# Side-chain changes in a nanobody against a tetratricopeptide repeat protein

Target, a tetratricopeptide repeat protein from Nonomuraea wenchangensis: MRAYREALRRCPDDRAALSLLGLQLIETGRAAEAVSLLVKVAGGRSRDADLLLVLGTAQLATEPERGRRTLARFLAVAPAGHPAVPRIRDLLLHPVPRYRLNVGT

Starting nanobody (VHH): QVQLQESGGGLVQAGGSLRLSCAGSGRISSAFIMAWFRQAPGKEREFVSSIFVGSGSTVYRDSVKGRFTIARDNAANAVYLQMNSLKPEDTAVYYCAAIIFLGRDNYWGQGTQVTVSS

Predicted starting complex, target first:
């Protein structure tokens, strides 16, 4: 349940660690907390694809239009082989569905 | 269904090294994150290390930084954990996990035992 929290307490500026913690928060229904955590390090100029992916996903649950903009930024910086690109590209091409995020366990 | 298969565990003296491998079948190539967890008897499963498949960025539990290295072999659809300077407190069953972005479930291997004797 709290698998990532102990490992990540000491490095709040480690973007990869913060992305993992953000994902854990989304998985446990705490998307707003994930946004608060990640927006501090994502800045408007971030080019960290994994950070943008997790932040944008959390924002889809809280501020859907902002989430779509953040995910568009993800697509602009992610390498084409990134495993989430096909799914995010498909998500952004569909007109505004009521989207339920089903993040596993 | 994705299946993960760990290997490389065993008995080793303190200060020794082991290399764990995790090979996947099925849709493991779509994993967002590959990770290692461990569970010692009577304790909760704990995070050890992870690698973001897309960027290659790595994260380590603090107590293993500098001793353990996670790496992914893109061609083999596999992930490895090189464990150096092993200590008795590293004794545990080590589990590989695959996290699929926006997937319903995370996928786990069956575990491989690592025992570090003093």

The modelled site was largely helical. Binder Phe52 and Val59 in CDR2 and framework Phe47 surrounded target Leu20, while binder Phe32 in CDR1 and Phe101 in CDR3 met target Leu53. Numbering is sequential along each chain and follows no antibody scheme. All structures and binding effects here were computed, not measured.

## Step 1: S55T

Binder Ser55, in CDR2, formed a hydrogen bond with target Asp50. In the S55T variant, predicted recognition of the target improved over the start. Threonine kept the bond and packed against target Asp50 and Pro79, which probably outweighed the loss of contacts from binder Phe32 to target Val54 and binder Val53 to target Pro83. This variant became the working design.

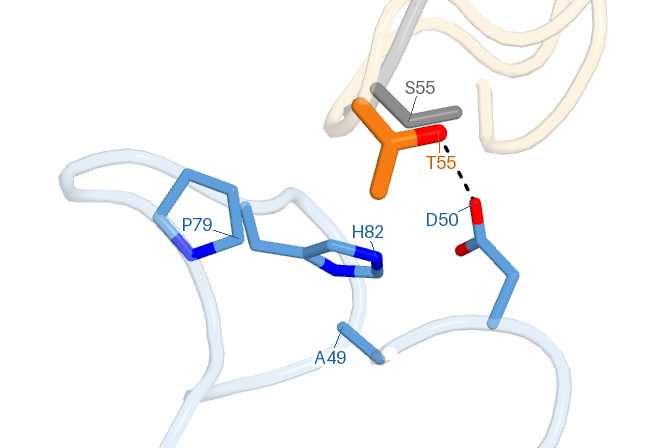
S55T beside target Asp50 and Pro79, with the old side chain gray, the new one orange and target residues blue. The close-ups each come from a single predicted structure, whose polar contacts are dashed; a bond that most other predictions lack is treated as absent in the text.

## Step 2: N106D

Binder Asn106, in CDR3, lay against target Met1. Relative to the working design, the computed effect of N106D was to reduce binding sharply. No reliable pose emerged to explain the cost of the added charge, and the change was dropped.

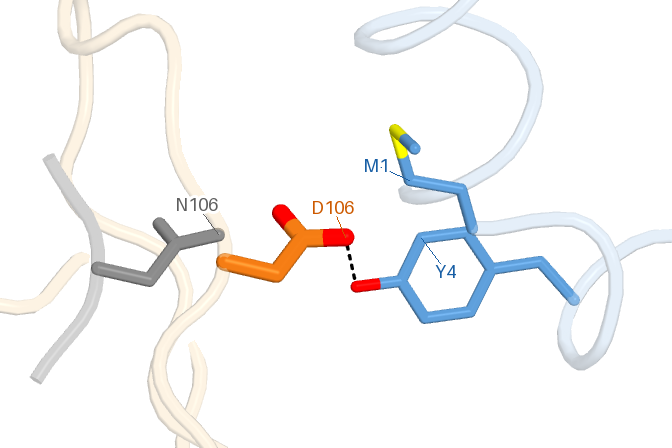
N106D beside target Met1 and Tyr4.

## Step 3: F32Y+S50P+F52D

Binder Phe32 contacted target Leu23, Leu53 and His82. In CDR2, Ser50 grazed target Leu20, and Phe52 covered target Ala16, Ser19, Leu20 and Asp50. The prediction for F32Y+S50P+F52D was much weaker binding than the working design's. The binder could not be placed reliably. Aspartate may have been unsuited to a mostly nonpolar patch, or proline may have distorted the strand, but no change was isolated.

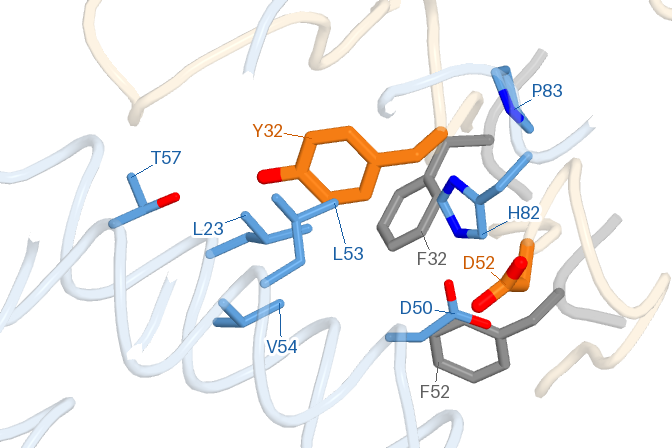
F32Y and F52D with target Leu23, Asp50, Leu53 and His82.

## Step 4: S30D

Binder Ser30, in CDR1, only brushed target Pro83. When S30D was introduced into the working design, modelled binding held about steady. Aspartate made the same marginal contact, suggesting that its charge stayed in solvent at the rim. Serine was retained.

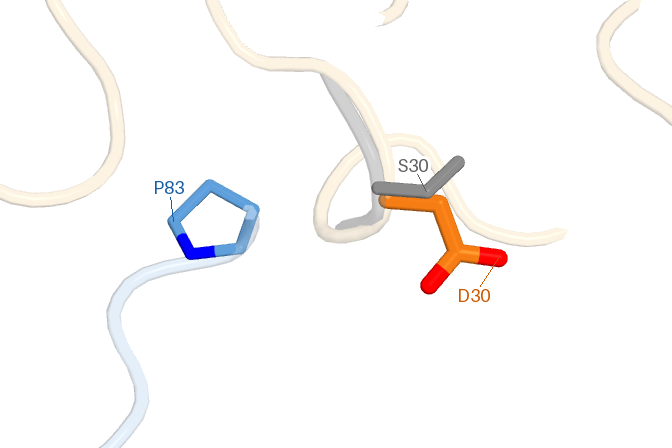
S30D beside target Pro83.

## Step 5: F52N+V59L+R104T

Binder Phe52 and Val59 shared target Ala16 and Leu20, while Arg104 in CDR3 had no consistent partner. The predicted affinity of F52N+V59L+R104T sank far below that of the working design. No dependable pose was found. Losing the aromatic ring or crowding binder position 59 could each have disrupted the patch.

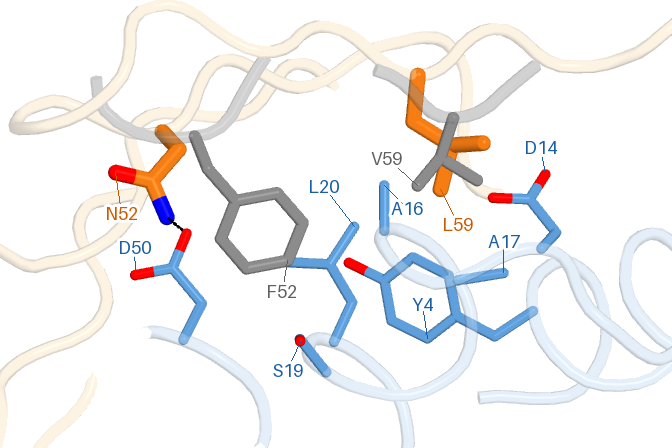
V59L and F52N with target Ala16, Ala17 and Leu20.

## Step 6: S50K+F52D+L102S

Binder Ser50 skimmed target Leu20, which binder Phe52 covered, and Leu102 in CDR3 lightly touched target Thr57 and Arg87. S50K+F52D+L102S was expected to lower the working design's affinity greatly. The binding geometry was unresolved. Two new charges near a leucine would probably be costly to bury, though the changes could not be separated.

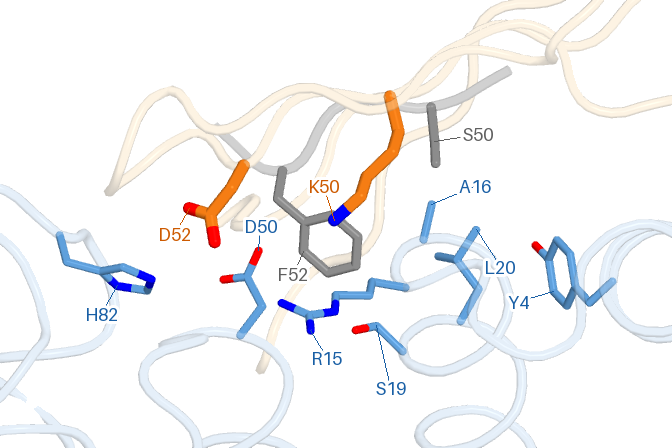
F52D and S50K with target Ala16, Leu20 and Asp50.

## Step 7: F101D

Binder Phe101 rested on target Leu23, Leu53, Thr57 and Ala84. In the F101D variant, predicted recognition was far poorer than in the working design. Aspartate formed a salt bridge with target Arg87, the pose shifted, and binder Leu102 moved onto target Leu23 and Leu53. The ion pair apparently could not replace a large ring covering nonpolar surface.

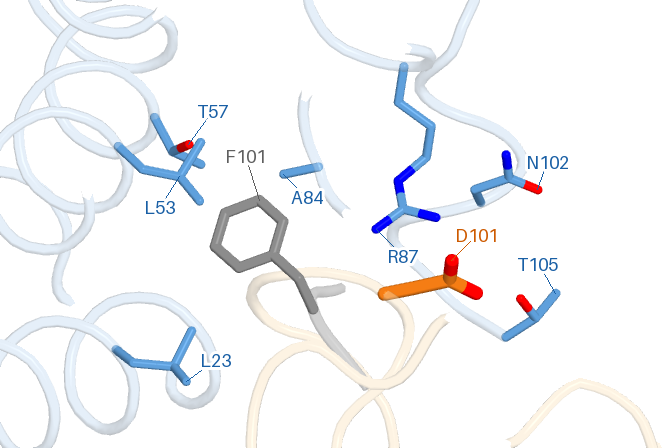
F101D with target Leu23, Leu53, Thr57 and Arg87.

## Step 8: A31N+L102V+R104K

Binder Ala31, in CDR1, grazed target Pro83, binder Leu102 brushed target Thr57 and Arg87, and binder Arg104 made no lasting contact. For A31N+L102V+R104K, the computed verdict was much worse binding than the working design's. No trustworthy pose was obtained, and the light original contacts did not explain so large a loss.

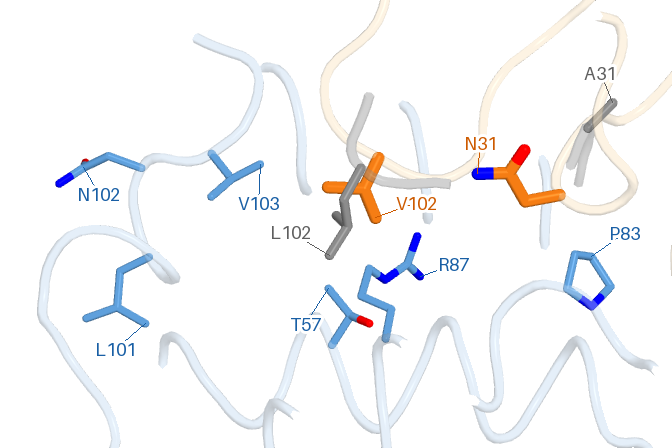
L102V and A31N with target Thr57, Pro83 and Arg87.

## Step 9: G103L

Binder Gly103, in CDR3, had no stable contact with the target. When G103L was introduced into the working design, predicted binding declined. Leucine reached target Ile26, Glu27 and Leu101, but binder Phe101 lost target Ala84. The loop may have needed glycine's small size or backbone freedom to seat that ring.

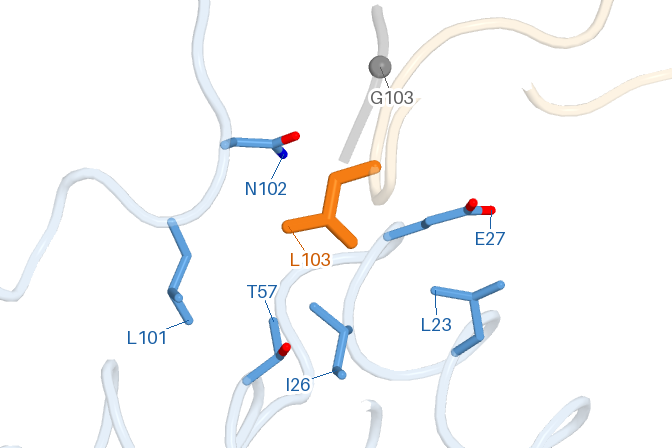
G103L with target Ile26, Glu27 and Leu101, the old binder overlaid on the new pose.

## Step 10: S30A+F52Y+L102I

Binder Ser30 lay at the edge of target Pro83, binder Phe52 covered the patch around target Leu20, and binder Leu102 skimmed target Thr57 and Arg87. The computed affinity of S30A+F52Y+L102I fell far below that of the working design. Although the changes were conservative, no reliable complex resulted. The tyrosine hydroxyl or the branching of isoleucine may have fitted poorly.

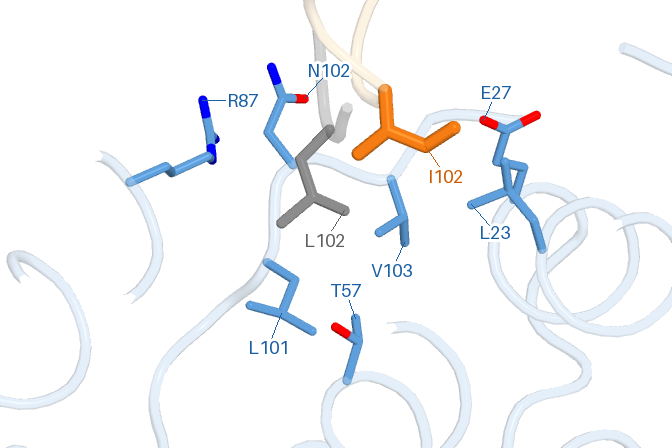
L102I with target Thr57 and Arg87, the variant overlaid on the earlier design's pose.

## Step 11: V59M

Binder Val59 sat against target Ala16, Ala17 and Leu20. V59M was expected to lower affinity steeply from that of the working design. The variant had no dependable pose. The small target alanines probably allowed a close approach that left no room for a longer side chain.

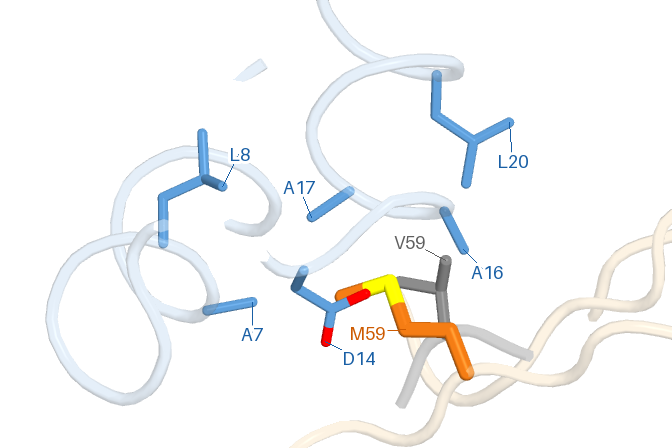
V59M with target Ala16, Ala17 and Leu20.

## Step 12: S30D+S50A+N106D

Binder Ser30 and Ser50 lightly touched target Pro83 and Leu20, respectively, and binder Asn106 contacted target Met1. In the S30D+S50A+N106D variant, predicted recognition improved over the working design, and all three changes were carried forward.

Binder Asp30 and Ala50 kept the same slight contacts, while Asp106 formed a salt bridge with target Arg2. That bridge may have helped, and alanine may have suited its leucine neighbour better than serine did. Yet N106D alone had been strongly unfavorable and S30D neutral, so the gain seemed to depend on context and could not be assigned to one change.

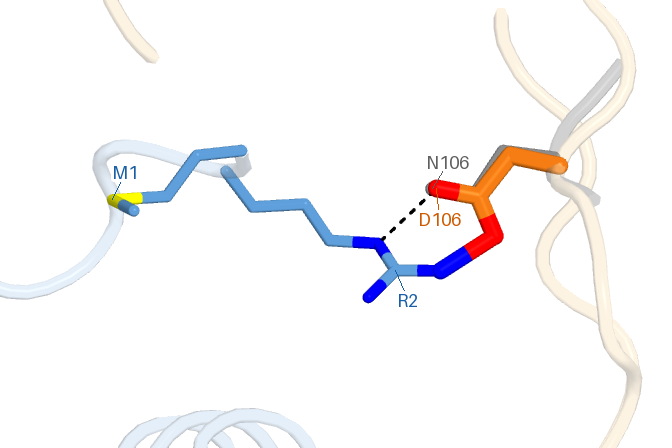
N106D with target Met1 and Arg2.

## Step 13: L102N

Binder Leu102 now packed against target Thr57 and Arg87. The modelled effect of L102N was to reduce binding relative to the new working design. Asparagine kept target Arg87, contacted target Leu101 and hydrogen-bonded to its backbone, while binder Phe101 gained target Ile88. These additions apparently did not repay the lost packing against target Thr57.

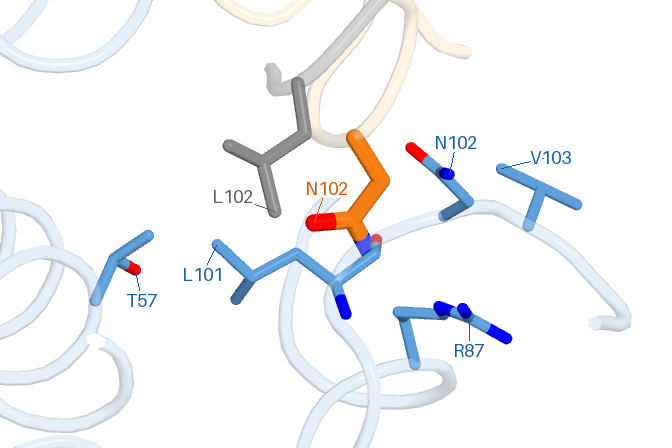
L102N with target Thr57, Arg87 and Leu101.

## Step 14: G54A

Binder Gly54, in CDR2, made glancing contact with target Pro79, His82 and Pro83. The prediction for G54A was better binding than the working design's. Alanine settled against target His82, its methyl group probably filling a small gap beside this target loop. The change was kept.

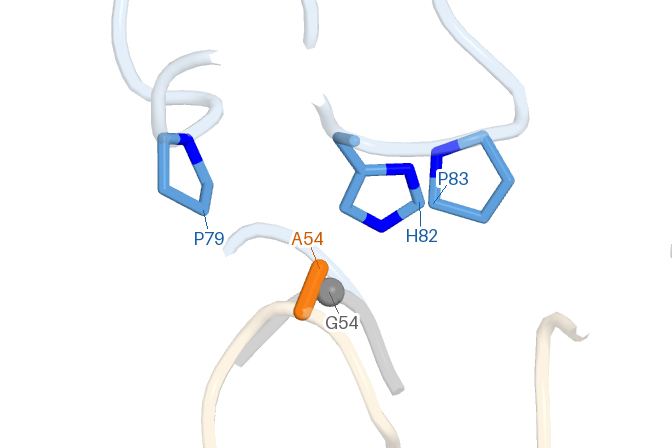
G54A with target Pro79, His82 and Pro83.

## Step 15: D30S+I33V+F101Y

In CDR1, Asp30 grazed target Pro83, and Ile33 brushed target Leu20 and Leu23. Binder Phe101 lay on target Leu53, Thr57 and Ala84. When D30S+I33V+F101Y was introduced into the working design, computed binding held roughly steady.

Binder Ser30 stayed peripheral, Val33 packed against target Leu20, and binder Phe47 gained target Ala3. Tyrosine added target Arg87 and Ile88 and a hydrogen bond to target Thr57. However, binder Asp106 came near target Glu27, and repulsion may have offset the gains. The changes were not adopted.

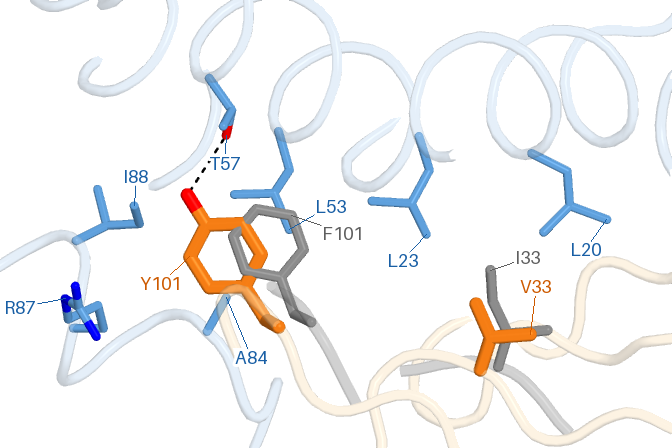
F101Y and I33V with target Leu20, Leu53, Thr57 and Arg87.

## Step 16: D30L+V59F+F101M

Binder Asp30 skimmed target Pro83, binder Val59 met target Ala16, Ala17 and Leu20, and binder Phe101 covered target Leu53, Thr57 and Ala84. The predicted affinity of D30L+V59F+F101M sank far below that of the working design. No reliable placement emerged. Crowding at binder position 59 would fit the leucine and methionine results there, although the other changes may have contributed.

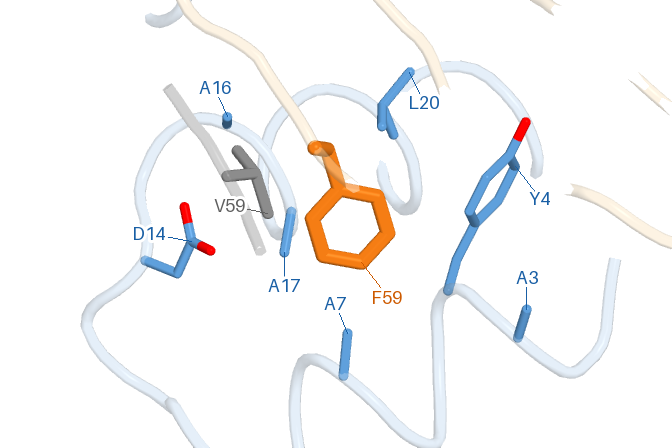
V59F with target Ala16, Ala17 and Leu20.

## Step 17: L102I

Binder Leu102 touched target Thr57, and its backbone hydrogen-bonded to target Arg87. L102I was expected to lower the working design's affinity. Isoleucine lost both interactions and met target Val103 instead, suggesting that branching next to the backbone redirected the residue.

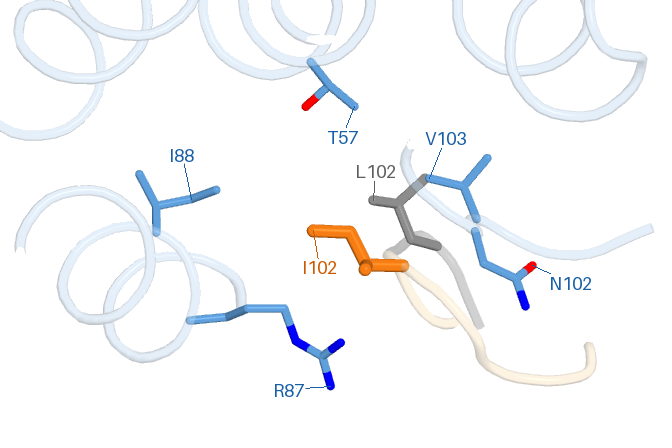
L102I with target Thr57, Arg87 and Val103.

## Step 18: F101Y

Binder Phe101, resting on target Leu53, Thr57 and Ala84, was changed alone. In the F101Y variant, predicted recognition was about equal to that of the working design. Tyrosine kept target Leu53 and Ala84, added Arg87 and Ile88, and hydrogen-bonded to Thr57. Binder Asp106 again approached target Glu27, and this repulsion or the cost of desolvating the hydroxyl may have cancelled any benefit. Phenylalanine was retained.

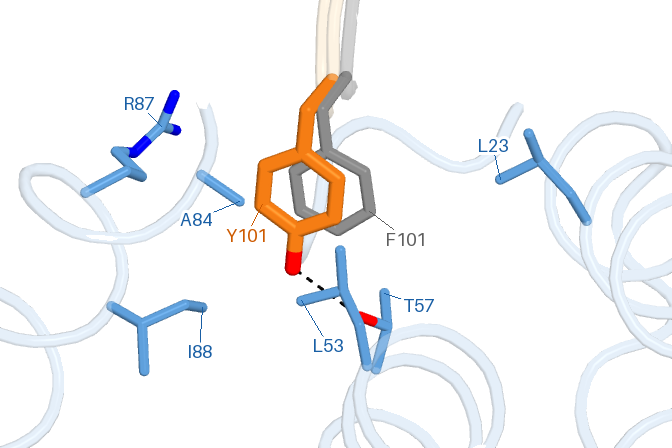
F101Y with target Leu53, Thr57, Arg87 and Ile88.

## Step 19: L102Y

Binder Leu102 held target Thr57 through its side chain and target Arg87 through its backbone. The computed effect of L102Y was to reduce binding relative to the working design. The pose shifted, and tyrosine lay against target Arg87 with neither original interaction preserved. The ring was probably too bulky for leucine's place.

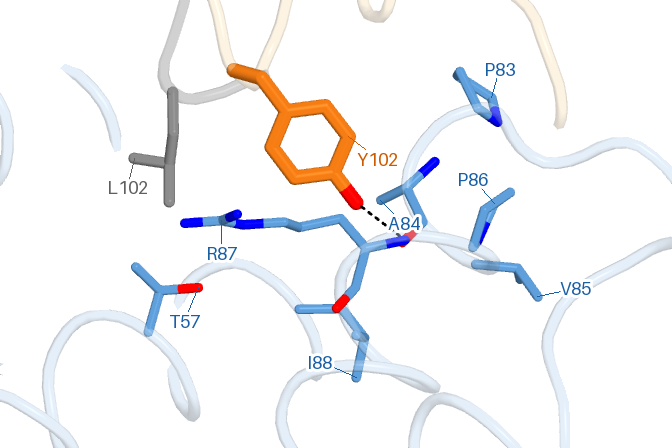
L102Y with target Thr57, Ala84 and Arg87.

## The resulting design

The best design carried S30D+S50A+G54A+S55T+N106D and was predicted to bind far better than the start.

Final sequence: QVQLQESGGGLVQAGGSLRLSCAGSGRISDAFIMAWFRQAPGKEREFVSAIFVATGSTVYRDSVKGRFTIARDNAANAVYLQMNSLKPEDTAVYYCAAIIFLGRDDYWGQGTQVTVSS

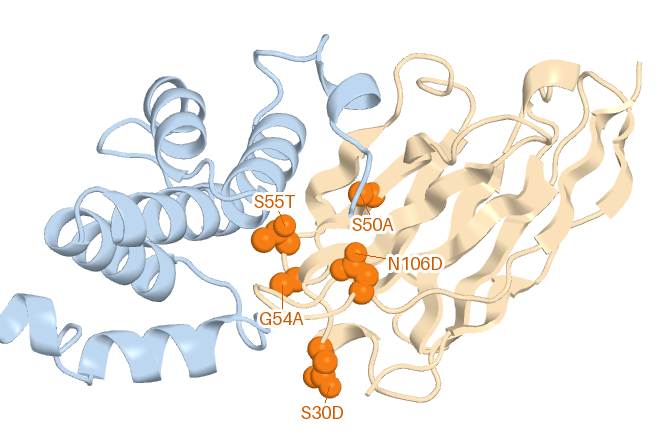
The final complex, with the target pale blue, the binder pale orange and side chains that differ from the start as orange spheres.

## What the target wants from a binder

The predictions favored aromatic cover of two nonpolar patches: binder Phe47 and Phe52 around target Leu20, and binder Phe32 and Phe101 around target Leu53. Tyrosine served about equally well at binder position 101. Beside these rings, the preferred binder residues were compact Val59, flexible Gly103 and Leu102, which met target Thr57 while its backbone bonded to target Arg87.

At the edges, the predictions favored small additions: binder Ala54 against target His82, and binder Thr55 against target Asp50 and Pro79. Binder Asp106, paired with target Arg2, was favored when introduced with Asp30 and Ala50, but not alone.

They disfavored larger side chains at binder position 59, aspartate at 101, leucine at 103 and every replacement tried at 102. All variants lacking binder Phe52 also fared badly, though each carried other changes. Extra contacts brought no predicted gain when they displaced those of binder Phe101 or Leu102.